# Refining a minibinder against a fatty acid desaturase

An arginine on a loop of the target, a fatty acid desaturase, is the landmark of this binding site. Around it lie another arginine, a stretch of loop containing glycine and proline, and a small nonpolar patch on a helix. The binder is a helical protein of 83 residues.

Target sequence: MDFIDVNAIRNWHAHVYFDAASRDAAWTFRQTIEARFGAIIELGRFHERPVGPHPAWSYQIAFGAAQFDEIVPWLVLNHGALDIFLHPNTGDDLRDHRDSAVWIGKSYALNLDALAR

Starting binder: VRIDAEGLSPAEKARVAQRLFDEGGVSFDDFFDFVESDPDLTEEERDILANFGYYVQQDYDNAPSDAIARRYLQEFKELIAAR

Folding the sequences together gives this model.
């Protein structure tokens, strides 16, 4: 019943999903993100295999609440055919990935087993 | 959440640990580069190791500390010792 205060959010992650067929498009998009936002984000490794909870290939964009207004609308407008998994980080990994998921484009079933333990 | 590397043989664990240990100051990118490039790893082993590295990195990035770094190094030292 209790609501969670938004100040519980420490930062945000956006994961850009892709696969072998969309690899080149995902890489070009990553280069564009780095060029536009690199000074205000942390841009993660380009994973060409599923890692962690992610059922596809992916890379991470990490940013704070102060950058949300600039980055998230741009992703919403420009993701094209790439799907993006956006979640807050509150210290509760399972809730953050399962309950607080935001999908830009198509949604996916996450591999949550490791987070549930 | 703990990541288990049970799927690796003793020789595979020793190779991962030796490369990381010998190069000193191993970054997460160095770890993932090793996972993707070592010719002796199978694709299943690469998946297991990449998953391990991902969750260790996530724990470190969410709460950076010497304790997390020391745990990472301790786990690799135990891999060497088990050889």

All structures and outcomes here are computed by a model and have not been verified by measurement.

The landmark arginine is the target's R49. At the start, binder helix 2 lies along target residues R45, H47 and R49, while helix 3 follows the target loop from R49 to H54. Each design makes one replacement in the incumbent, the best binder so far, and is judged against it.

## The binder's N-terminus and the central target loop

The first design makes the replacement V1->W at the binder's N-terminus, where valine has no lasting contact with the target. The change is predicted to be tolerated, without benefit, so the starting binder remains the incumbent. Tryptophan finds no partner either, which probably explains why its extra surface adds nothing.

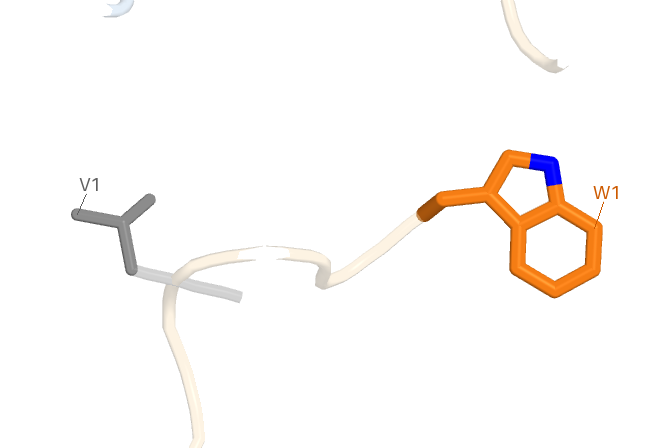
V1->W, with the old binder laid onto the new pose, the old side chain gray and the new one orange; target residues, blue in close-ups, are too distant to be drawn. Only one of the repeated predictions is pictured each time, with dashes for its possible hydrogen bonds; the description keeps to bonds found in a majority of the models.

R46->I alters a helix 3 arginine that rests against the target's R49, placing like charges close together. In silico, the design performs about as well as the incumbent and is not kept. Isoleucine still leans on R49, while the binder's E36 gains a salt bridge to target R45 and its A50 loses touch with R49. Any relief from repulsion may be small, or offset by the rearrangement.

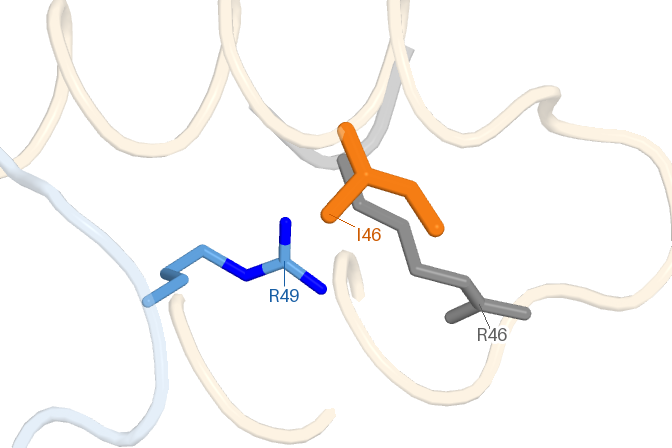
R46->I beside the target's R49.

Further along helix 3, N51->T replaces an asparagine that hydrogen-bonds to the backbone of target G52. The modelled interface improves, and T51 is carried forward. Threonine keeps the hydrogen bond and also fits against G52. Glycine leaves its backbone accessible, so a short, branched side chain bearing both a hydroxyl and a methyl plausibly suits this spot.

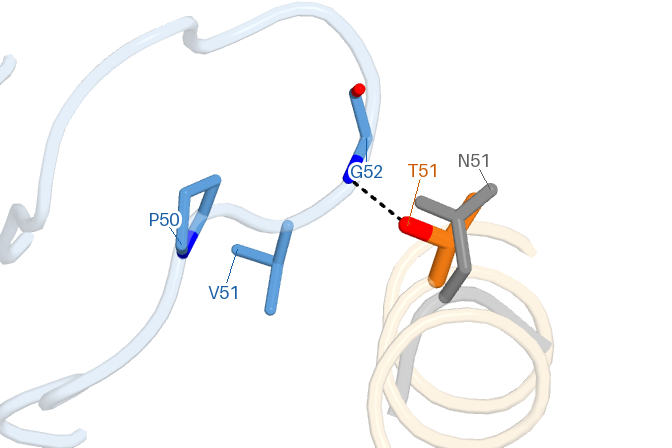
N51->T with target residues P50, V51 and G52.

## The arginine-facing helices and outlying helix 1

E43->W puts a large aromatic ring in place of a helix 3 glutamate that forms a salt bridge with target R49. This design is predicted to bind far worse and is discarded. The model cannot place the binder reliably, so the lost charge, the added bulk or both could be responsible.

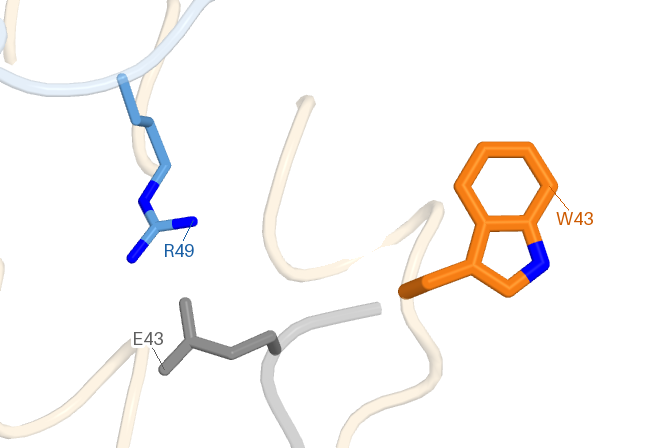
E43->W laid onto the earlier design's pose, with the target's R49.

From helix 2, the binder's E36 also pairs with target R49, and the next replacement is E36->L. The design underperforms heavily in silico. Leucine makes no sustained contact with the target, suggesting that a charge pair has been given up with no packing in return.

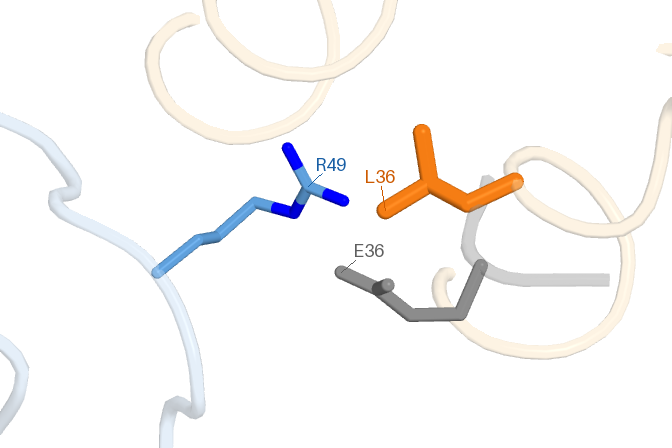
E36->L shown with the target's R49.

E43->I exchanges the helix 3 glutamate, salt-bridged to target R49, for a branched hydrocarbon. The modelled interface deteriorates sharply. Isoleucine only grazes R49, and the binder shifts on the target. Because isoleucine is much smaller than tryptophan, the missing carboxylate looks a likelier common cause than bulk.

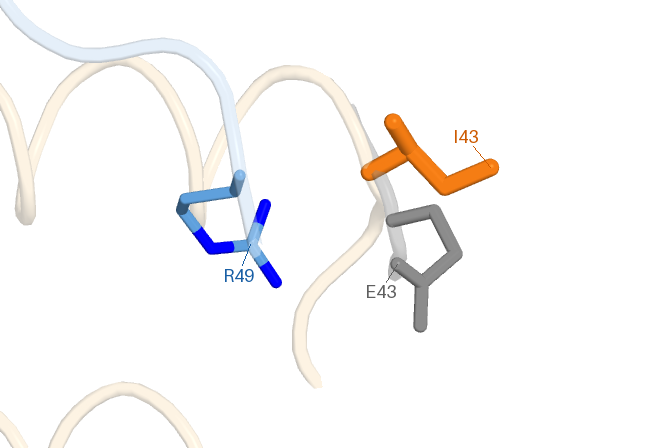
E43->I and the target's R49.

In binder helix 1, P10->T replaces a proline with no persistent target contact. The effect is predicted to be neutral, and the incumbent stands. Threonine also stays clear of the target, so the position seems to have little bearing on the interface.

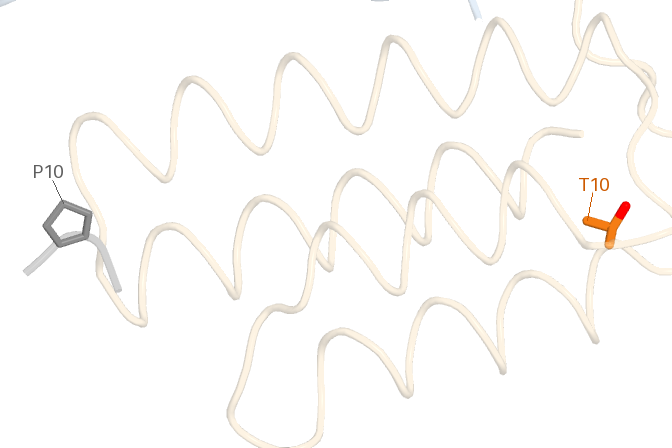
P10->T, with the old binder laid onto the new pose and no target residue near enough to draw.

With E43->M, the glutamate paired with target R49 becomes a flexible, uncharged residue of similar length. The replacement is predicted to be severely damaging. No dependable binding arrangement emerges, which suggests that reach and flexibility cannot stand in for negative charge.

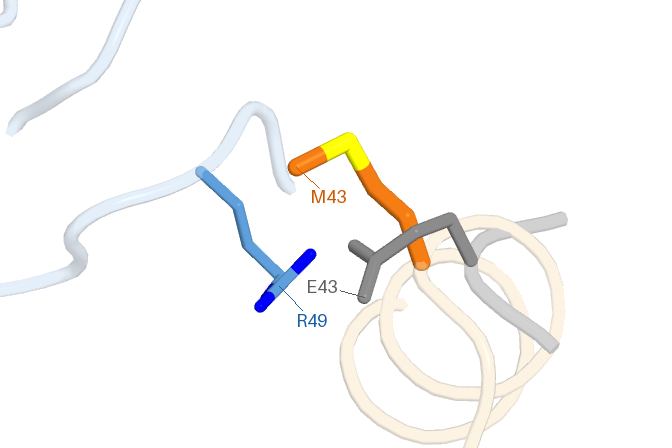
E43->M with target residue R49.

F32->P changes a helix 2 phenylalanine whose ring lies against target R45 and H47. Predicted binding is far worse, and the binder's placement becomes uncertain. Proline removes a flat surface suited to arginine and histidine, and it lacks the backbone NH that a helix uses for hydrogen bonding. Either loss could explain the result.

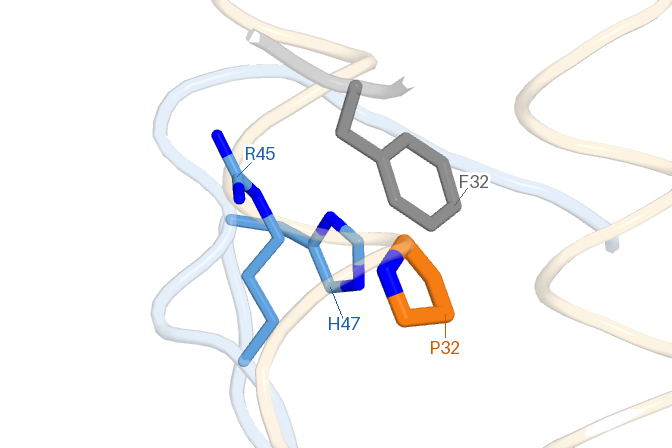
F32->P laid onto the earlier design's pose, with target R45 and H47.

E43->L substitutes leucine for the binder glutamate that bridges to target R49. It underperforms by a wide margin in silico, and the model settles on no trustworthy pose. Leucine is generally comfortable in helices, so the simplest reading covers every replacement tried here: each removes the charge that complements R49. The incumbent still carries only N51->T.

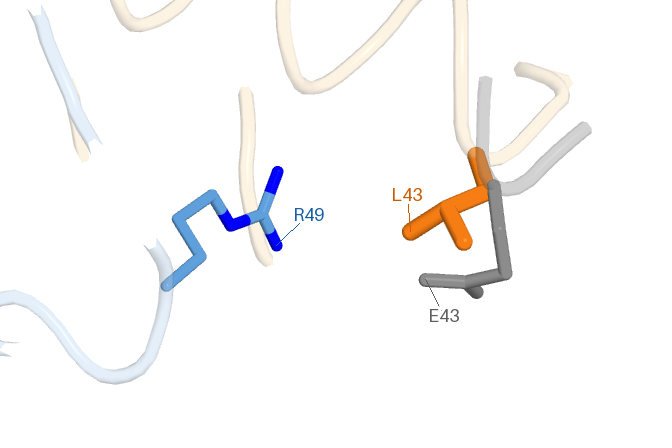
E43->L shown with target R49.

## The connecting loop and helix 3

N62->G falls in the binder loop after helix 3, where asparagine has no regular contact with the target. The design outperforms the incumbent in silico and takes its place. Glycine makes no steady contact either, but the binder shifts. Its I68 now nestles against target A114 and L115, its R71 approaches the like-charged target R117, and its Y55 leaves target P53. Glycine allows backbone angles that most residues resist, which may let helix 4 reach the nonpolar patch.

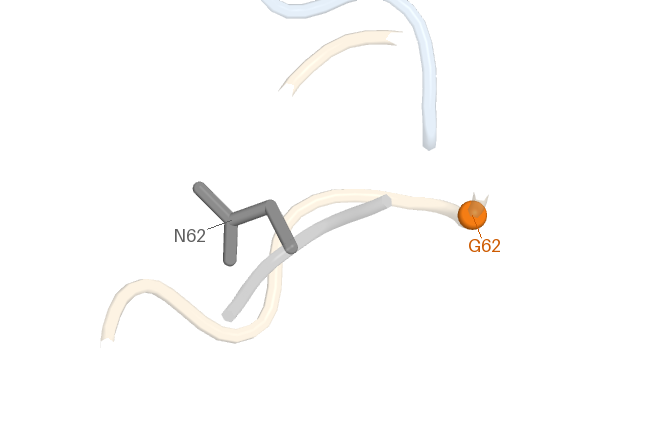
N62->G, with the old binder laid onto the new pose and no target residue within drawing range.

R46->K revisits the binder arginine that lies against target R49 despite their matching charges. The replacement is predicted to be tolerated but brings no gain, so arginine stays. Lysine preserves the packing, as isoleucine does, suggesting that a hydrocarbon stretch is enough here and charge matters little.

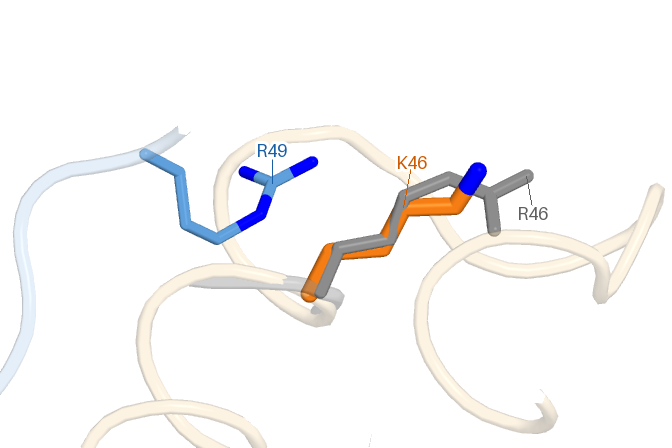
R46->K beside the target's R49.

Back in the binder's loop, P64->G removes a proline that only brushes target D93. This is predicted to be advantageous, and G64 joins T51 and G62 in the incumbent. The glycine has no stable target contact, so contacts do not explain the gain. A less constrained loop may help the neighbouring helices settle.

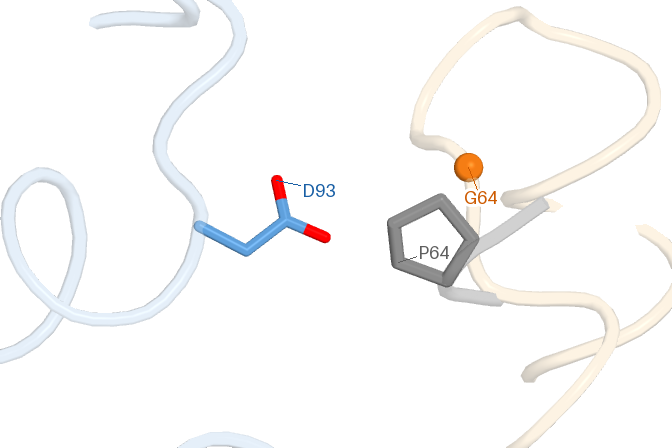
P64->G with the target's D93.

## Helix 4 and the nonpolar patch

I68->F enlarges the binder side chain that sits on target A114 and L115. The design is predicted to bind worse and is set aside. Phenylalanine touches the same residues, and the binder's Y55 and Y72 gain packing against A114. These added contacts do not account for the decline, though a rigid ring may fit the patch less comfortably than isoleucine.

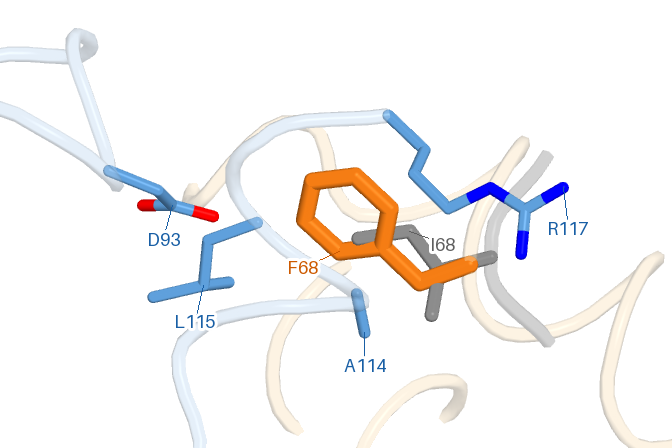
I68->F with target residues D93, A114, L115 and R117.

R71->N shortens a helix 4 arginine that hydrogen-bonds to the backbone of target A114 and lies near target R117. The modelled interface fares about the same, and the incumbent is retained. Asparagine has no lasting target contact, so the lost hydrogen bond and the relieved repulsion may roughly cancel.

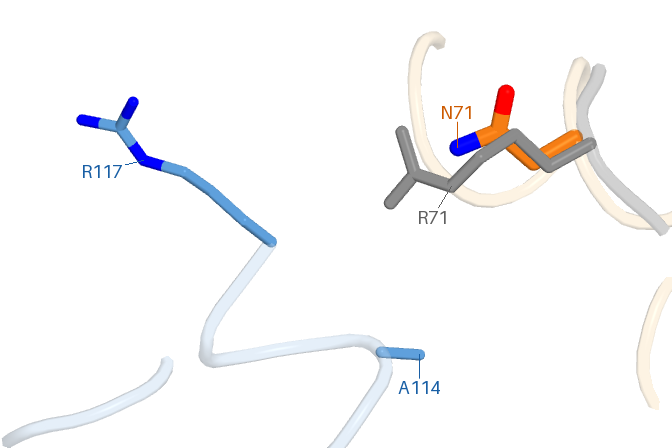
R71->N with the target's A114 and R117.

I68->W brings an indole ring to the binder position that covers target A114 and L115. It underperforms in silico, and isoleucine stays. Tryptophan keeps that packing, reaches target R117 and hydrogen-bonds to the A114 backbone, while the binder's Y55 also meets A114. As with phenylalanine, extra contacts accompany a poorer result, perhaps because aromatic bulk is awkward to accommodate here.

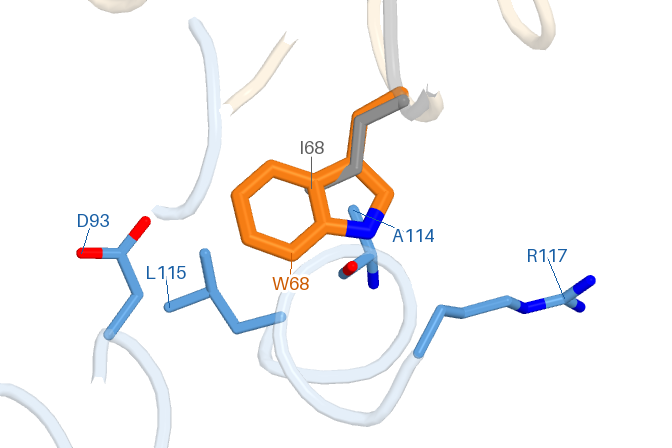
I68->W with target residues D93, A114, L115 and R117.

## The whole interface

The best design combines N51->T, N62->G and P64->G. It is predicted to bind far better than the starting binder, and its interface is modelled with confidence.

Final binder: VRIDAEGLSPAEKARVAQRLFDEGGVSFDDFFDFVESDPDLTEEERDILATFGYYVQQDYDGAGSDAIARRYLQEFKELIAAR

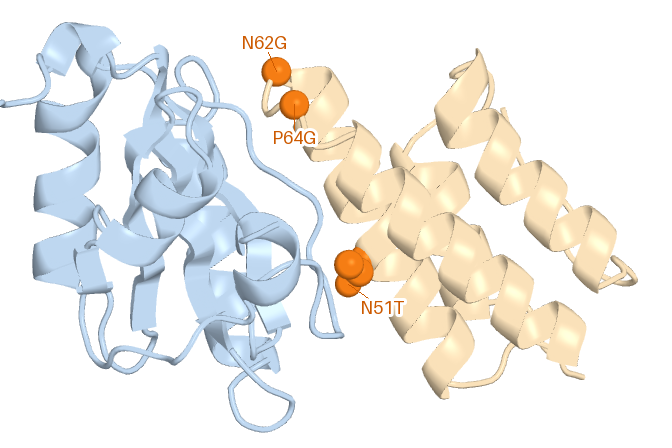
The final complex, with the target pale blue, the binder pale orange, and the replacements N51->T, N62->G and P64->G as orange spheres.

The predictions favor a binder that meets the target's arginines with acidic side chains: E36, E43 and D47 for target R49, and D29 and D33 for target R45. The binder's F32 supplies a ring against target R45 and H47. Along the central loop, they favor a small side chain that both packs and hydrogen-bonds, as binder T51 does at target G52. Binder tyrosines Y54 and Y55 cover the same loop, and Q58 hydrogen-bonds to target Q60, although these positions, like D29, D33 and D47, are untested.

Beyond helix 3, the model prefers glycine at binder positions 62 and 64, and aliphatic I68 against target A114 and L115. Binder positions 1, 10, 46 and 71 accept the replacements tried without benefit. The changes to avoid, according to these predictions, are nonpolar residues at 36 or 43, proline at 32, and large aromatic rings at 68, even when those rings add contacts.